User: How can a small helical binder grip a surface where acidic side chains lie right beside aromatic and aliphatic ones? The target is a GNAT family N-acetyltransferase from Flavobacteriales.

Target sequence: MLIGSHIFLRSVQSSDADFILALENNPANWEISGTTKPFTKEEIIAFVSEEQDIHQNNQFRFIICLNSTQQPIGTIDLFEYYKQLNRVGVGIIIAEECDRKKGYASEALQLIINYCFSELKIVHLFCNIFKDNKNSIRLFEKYGFQFNEERELFGKPVNYYELKND

Starting binder: SKEEDEAMLSFYQKLFASLLDYMSEGELAEVRALLKLAEKAVNKGDSEKAAEYFDKIRIILNKAVDRKLFGASFGRQ

The predicted pose of the binder on its target:
Amino acid sequence: MLIGSHIFLRSVQSSDADFILALENNPANWEISGTTKPFTKEEIIAFVSEEQDIHQNNQFRFIICLNSTQQPIGTIDLFEYYKQLNRVGVGIIIAEECDRKKGYASEALQLIINYCFSELKIVHLFCNIFKDNKNSIRLFEKYGFQFNEERELFGKPVNYYELKND
Amino acid sequence: SKEEDEAMLSFYQKLFASLLDYMSEGELAEVRALLKLAEKAVNKGDSEKAAEYFDKIRIILNKAVDRKLFGASFGRQ
Repeated sequence: MLIGSHIFLRSVQSSDADFILALENNPANWEISGTTKPFTKEEIIAFVSEEQDIHQNNQFRFIICLNSTQQPIGTIDLFEYYKQLNRVGVGIIIAEECDRKKGYASEALQLIINYCFSELKIVHLFCNIFKDNKNSIRLFEKYGFQFNEERELFGKPVNYYELKND
Repeated sequence: SKEEDEAMLSFYQKLFASLLDYMSEGELAEVRALLKLAEKAVNKGDSEKAAEYFDKIRIILNKAVDRKLFGASFGRQ
């Protein structure tokens, strides 16, 4: 558990199935995520039923929860963990518009950067951001991520951003 | 029970059908074979054998779920 001022990050639990299903299948989120096929309930049940281990699976999902209500409001993911270079990708989603632009994604990102650099000894964080996702670009740049190159994912151009632990 | 085993079989059949694009040819062939074996075990009431096949199916299909779920992860907001 990673505790911030207004939010905390925890592991996925089986009771998160409905939250994750709704989050992943919200069409508003598809334009910024590259998602092209809906997730089934069976897929999400299978996911929340397994214990996560970043060292074995090379990815890990955290649930972003409000301190005040304990309610899940989003996810922050570590993905494409490359052990040989101590490198990992980061992705964040806040599920509902009413929870955005309140600093929750910023808190989550800061907690994850600290966790990756201090606990996991990661030296290199990255993220892929669609060029038109100005909110996400602004968020990651605020925490020191720097544009490196344009890449292609799923047939679409994305900007590859990096943050290194010097 | 046989009823629980039938529900589990149906669950894995649906899960497999949704993940075809996220599996290798070898994985597809292996899960197809395991599902046939699991169906036979369920129909005979052999819960111990059914559980063995379900566990093998689970391991393969969970990798495909992770490919789908994390393969679309971006720095979204």

Model: It has to cover greasy patches without leaving nearby charges short of partners. In the starting model, the binder's first helix lies against target E42, E43, I45 and A46, while its third runs from target E50 past F47 and F39 toward F154. All structures and binding effects here are computed, and only experiments could confirm them.

User: What does V65R/S73T do? Binder V65 rests on target E43 and F47, and S73 on target F79.

Model: It brings a large predicted loss, with no reliable bound arrangement. Arginine may be too long for valine's place against F47, even with acids nearby, but the two changes cannot be separated.

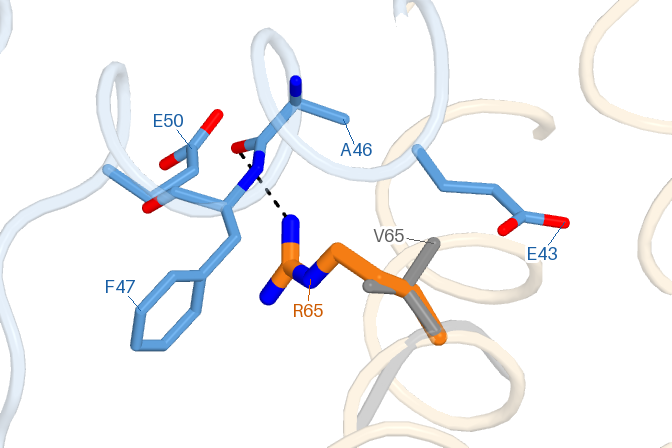
Binder V65R near target E43, A46, F47 and E50, with the old side chain gray, the new one orange and target residues blue. Throughout, dashed lines are the polar contacts of just the one model drawn; the text follows the consensus of the predictions, so the two can differ.

User: And N62T/A72T? Binder N62 hydrogen-bonds to and lies against target E50, while A72 grazes target S33, T35 and F154.

Model: Predicted binding is improved, and this variant becomes the parent. T62 stays against E50 without the hydrogen bond, and T72 only brushes S33 and T35. These contacts do not explain the gain, and neither change can take the credit alone.

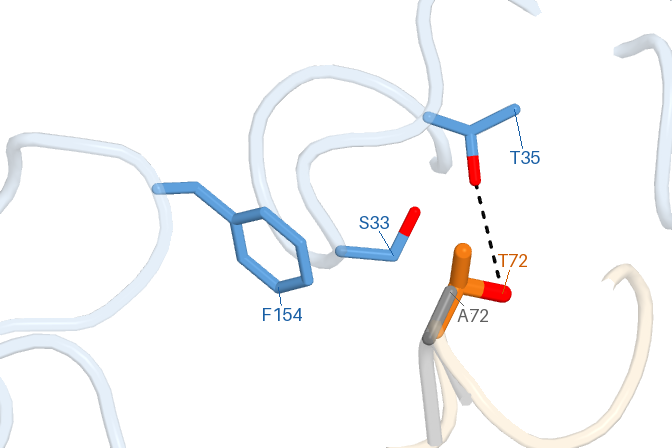
Binder A72T beside target S33, T35 and F154.

User: How about K68L/Q77R? Binder K68 forms a salt bridge with target E43, hydrogen-bonds to the P38 backbone and leans on F39 and E43. Binder Q77 now just skims target I92, I93 and S136.

Model: The modelled interaction gets much weaker, and the binder has no dependable placement. Leucine can make neither of lysine's polar bonds, a plausible cause, though R77 may contribute.

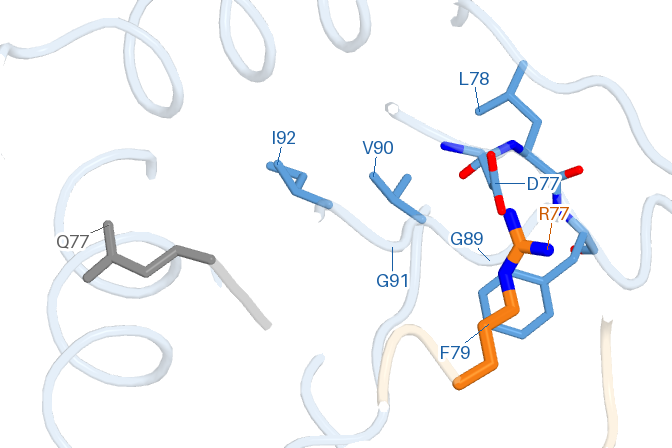
Binder Q77R overlaid on the parent's pose, near target D77, L78, F79 and G89 to I92.

User: Binder L69 sits among target E24, F39, F47 and R61, and S73 lightly touches target D77 and F79. What happens with L69K/S73Y?

Model: Predicted binding is sharply reduced, and no convincing complex emerges. Lysine would put a charge between aromatic rings and near R61, while tyrosine adds considerable bulk. Either could be responsible.

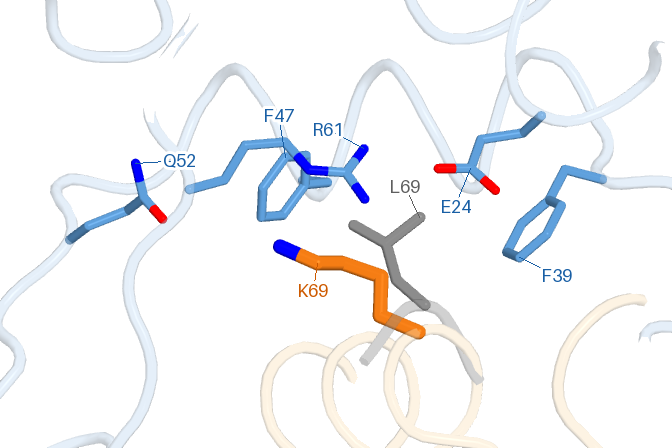
Binder L69K overlaid on the parent's pose, among target E24, F39, F47, Q52 and R61.

User: What about K68M/F74Y? Binder K68 has its bonds to target E43 and P38, and F74 lies against target N128, L153 and F154.

Model: The result is a large predicted loss. M68 still covers F39 and E43 but makes neither polar bond, and binder D21 loses its salt bridge to target K37. Y74 contacts target F79, E80 and L153, with a backbone hydrogen bond to N128. The missing charge at 68 is a likely culprit, although this pair cannot establish that.

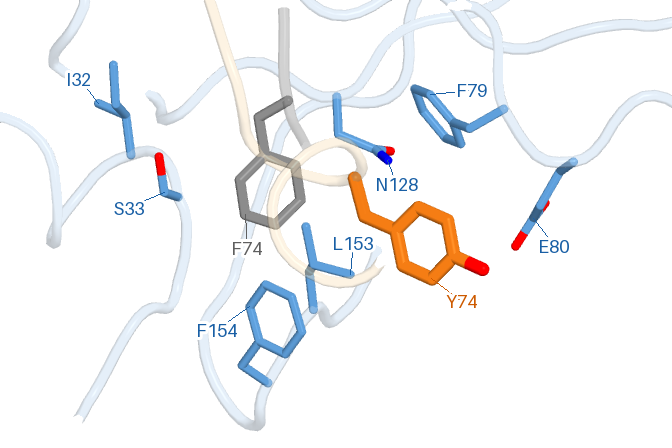
Binder F74Y with target I32, S33, F79, E80, N128, L153 and F154.

User: How does L69F fare alone, given that this leucine touches target F39 and F47 as well as E24 and R61?

Model: Predicted binding is much weaker. The ring keeps E24, F39 and F47 and reaches target I20 and I44, but leaves R61, while binder V65 loses touch with target E43. The larger side chain may shift how the helix sits, so reaching more hydrophobic residues need not mean a better fit.

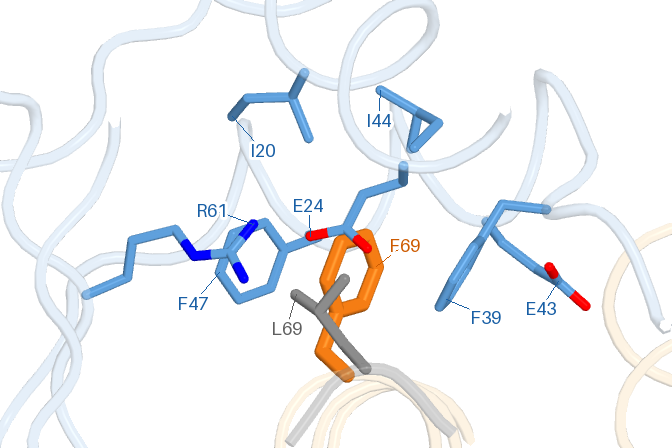
Binder L69F among target I20, E24, F39, E43, I44, F47 and R61.

User: And D66Y/F74Y? Binder D66 hydrogen-bonds to target Q59, and F74 rests on target N128, L153 and F154.

Model: Predicted binding is essentially unchanged, so the parent stays. Y66 trades the hydrogen bond for contact with target F47, N57 and Q59. Y74 lies against F79, E80, L153 and F154 and hydrogen-bonds to E80. Tyrosine at 74 is tolerated in this pairing, which points toward K68M in the earlier loss, unless Y66 is compensating here.

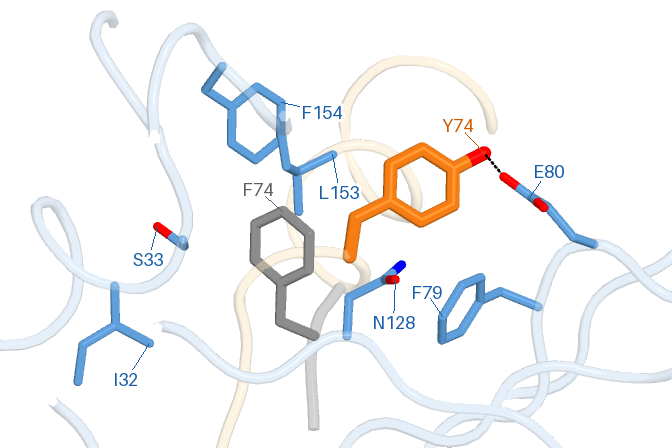
Binder F74Y near target I32, S33, F79, E80, N128, L153 and F154.

User: What comes of L15I/K68F? Binder L15 lies on target E42, E43 and A46, and K68 meets that same E43, along with P38 and F39.

Model: A large predicted loss, without a trustworthy docked structure. Phenylalanine removes the charge facing E43, and isoleucine's branch near the backbone may fit the first helix less well. Their shares are unresolved.

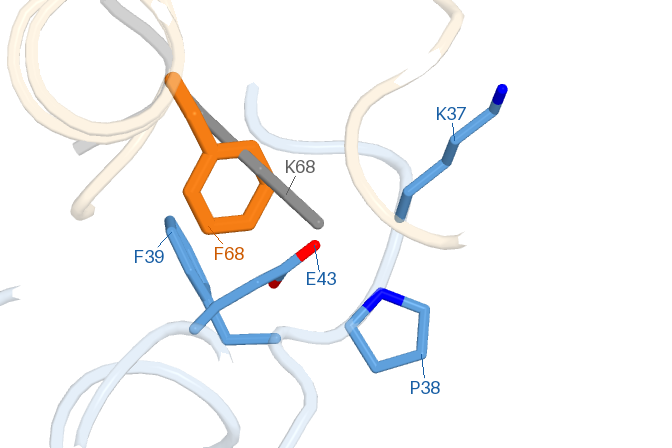
Binder K68F overlaid on the parent's pose, beside target K37, P38, F39 and E43.

User: Binder F70 contacts target F47, Q59, F60, R61 and D77, while R76 now rests on target I93. What does F70Q/R76K do?

Model: The modelled interaction gets weaker. Q70 only grazes Q59, and the binder also loses the D66 hydrogen bond to target Q59 and the L69 contact with target R61. K76 gains salt bridges to target E24 and D77, though it approaches the positive R61. The new ion pairs apparently fail to make up for the ring's broad coverage.

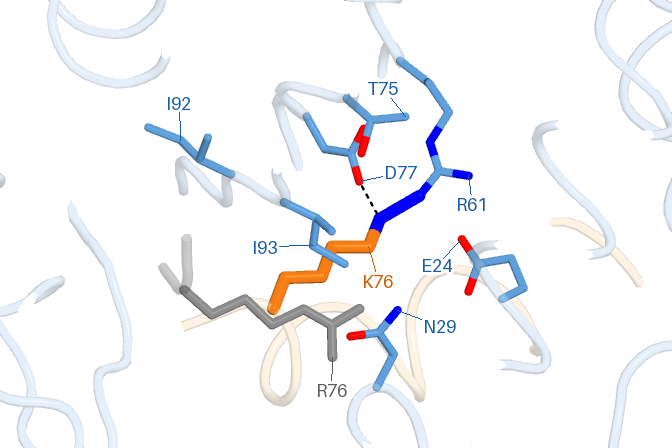
Binder R76K with target E24, N29, R61, T75, D77, I92 and I93.

User: What about K68F by itself, replacing the lysine that bonds to target E43 and P38?

Model: Predicted binding is greatly reduced. F68 settles against target K37, F39 and E43, but the salt bridge and backbone hydrogen bond vanish, as does the bridge from binder D21 to target K37. This isolates position 68 and suggests that nonpolar contact cannot replace its polar bonds.

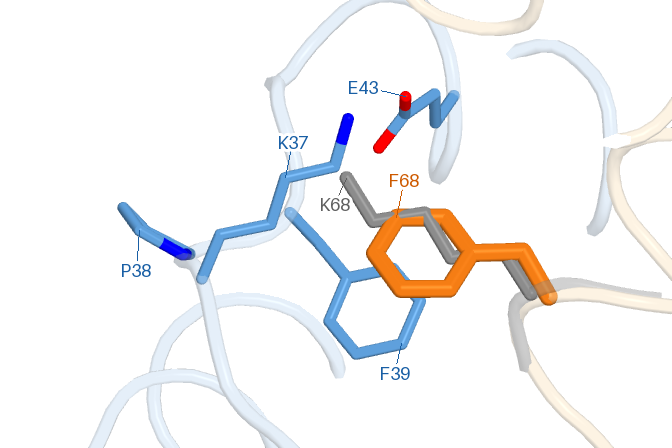
Binder K68F against target K37, P38, F39 and E43.

User: And R76N, where the binder's arginine lies against target I93?

Model: There is no clear predicted gain or loss, and the parent keeps R76. N76 hydrogen-bonds to the backbones of target I92 and N128, contacts I129 and F140, and bonds to N133 through its own backbone. The tail seems able to exchange one set of contacts for another with little net effect.

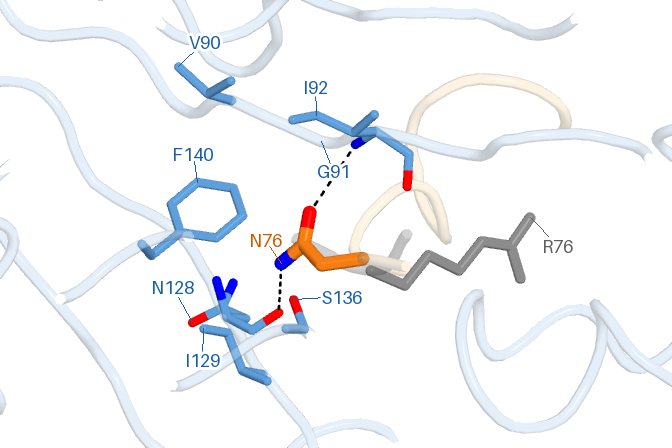
Binder R76N near target V90, G91, I92, N128, I129, S136 and F140.

User: What happens with L69W, in the binder leucine's pocket between target E24, F39, F47 and R61?

Model: The predicted loss is large, and the model finds no credible way to seat the binder. Together with L69F, this suggests that the pocket suits leucine's size and shape better than an aromatic ring.

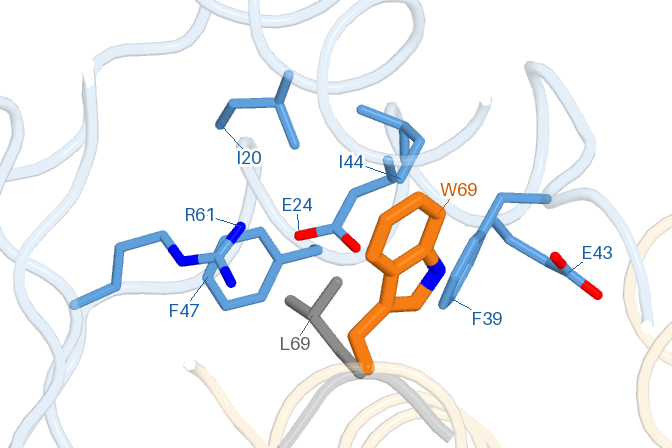
Binder L69W overlaid on the parent's pose, among target I20, E24, F39, E43, I44, F47 and R61.

User: Binder G71 makes only glancing contact with target F154. How does G71V fare?

Model: Predicted binding is far weaker. V71 merely brushes target S33 and F154, and binder D66 loses its hydrogen bond to target Q59. That hardly explains so large an effect; perhaps the helix needs the room or backbone freedom that glycine leaves.

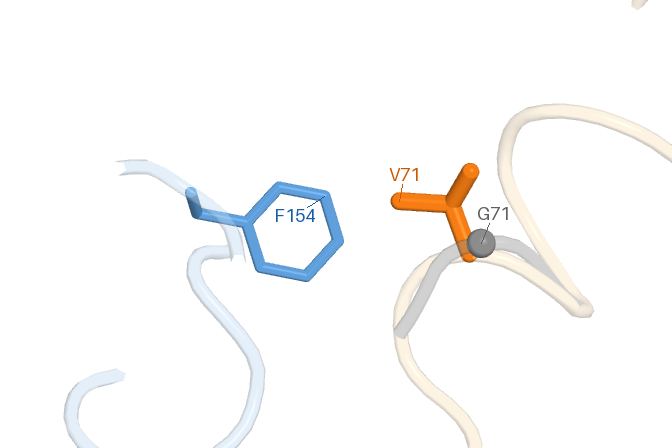
Binder G71V beside target F154.

User: And L15F/R76H? Binder L15 sits on target E42, E43 and A46, and R76 on target I93.

Model: The modelled interaction gets much weaker, leaving the binding geometry uncertain. Since position 76 accepts asparagine, crowding by the ring at 15 is a reasonable suspicion, but histidine is not cleared.

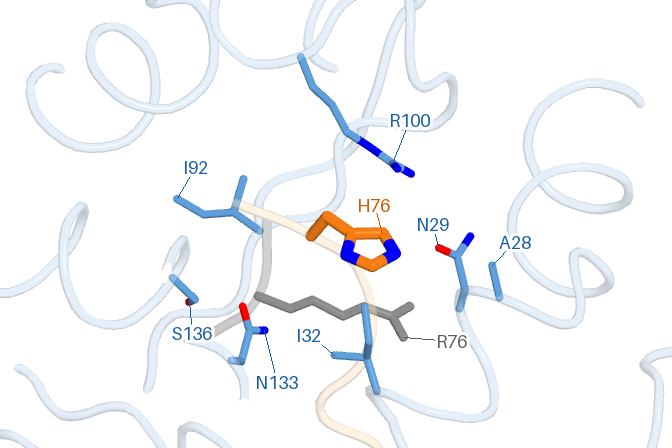
Binder R76H overlaid on the parent's pose, near target A28, N29, I32, I92, R100, N133 and S136.

User: What does L69Q/F70V do? Both binder residues touch target F47 and R61, with L69 also reaching E24 and F39, and F70 reaching Q59, F60 and D77.

Model: Predicted binding is heavily reduced, and no well-defined complex forms. One side chain turns polar and the other shrinks, probably eroding the shared hydrophobic cover over F47.

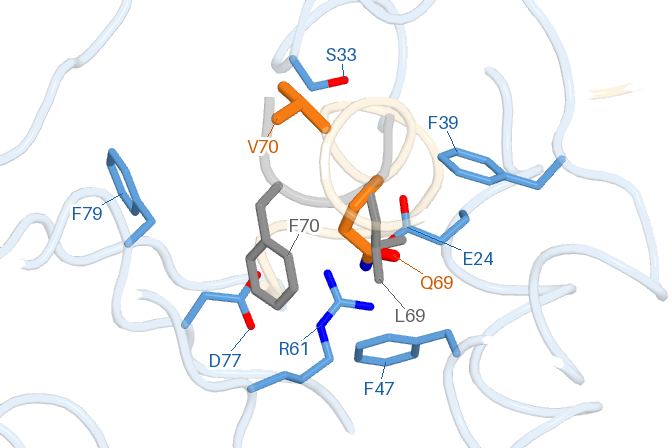
Binder L69Q/F70V overlaid on the parent's pose, with target E24, S33, F39, F47, R61, D77 and F79.

User: How about K68R? The binder's lysine pairs with target E43, bonds to the P38 backbone and leans on F39.

Model: Predicted binding is stronger, and this variant becomes the parent. R68 keeps those interactions and adds contact with target K37, including a hydrogen bond to its backbone. Binder S18 also settles against target E43. Arginine's broad, charged tip probably serves the acid and the loop backbone together better than lysine's single amine does.

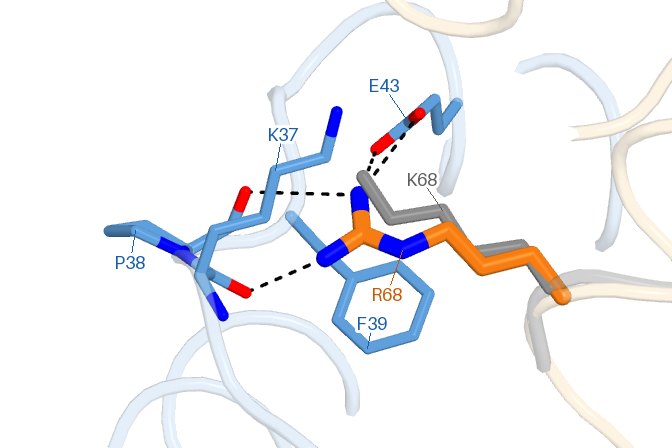
Binder K68R with target K37, P38, F39 and E43.

User: Which design comes out best overall?

Model: The one carrying N62T/K68R/A72T. It shows a large predicted gain over the start, and its interface is modelled with confidence.

Final binder: SKEEDEAMLSFYQKLFASLLDYMSEGELAEVRALLKLAEKAVNKGDSEKAAEYFDKIRIILTKAVDRRLFGTSFGRQ

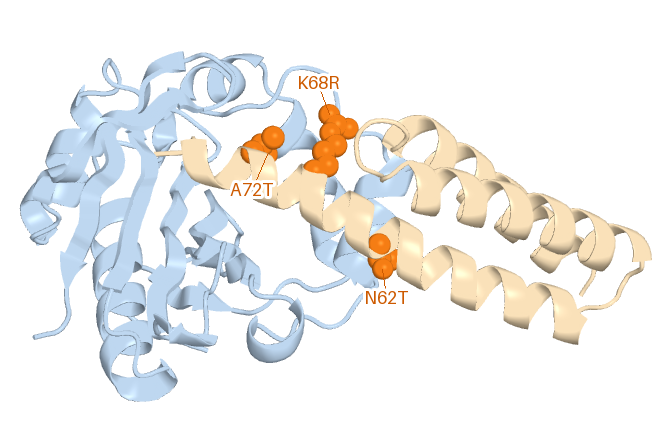
The whole final complex, with the target pale blue, the binder pale orange and side chains that differ from the start as orange spheres.

User: So what does this target want from a binder?

Model: The predictions favor a hydrophobic center with well-placed polar partners around it. Binder 68 needs a positive hydrogen-bond donor, preferably arginine, to engage target E43 and the K37 and P38 backbone. Leucine suits binder 69, between target F39 and F47, and phenylalanine at 70 spans target F47 to R61, although F70 is only ever changed alongside another residue.

Binder V65 and L15 are worth keeping against the target's E43 helix, also on evidence from paired changes. Threonines at binder 62 and 72 are favored together. Binder 74 presents an aromatic ring to target L153 and F154, and 76 takes arginine or asparagine. At the edges, the model retains salt bridges from binder D21 to target K37 and from binder R58 to target E50.

The predictions argue against nonpolar residues at binder 68, aromatic and probably polar ones at 69, and valine in place of glycine at 71. New contacts offer little when they displace the interactions that hold this center together.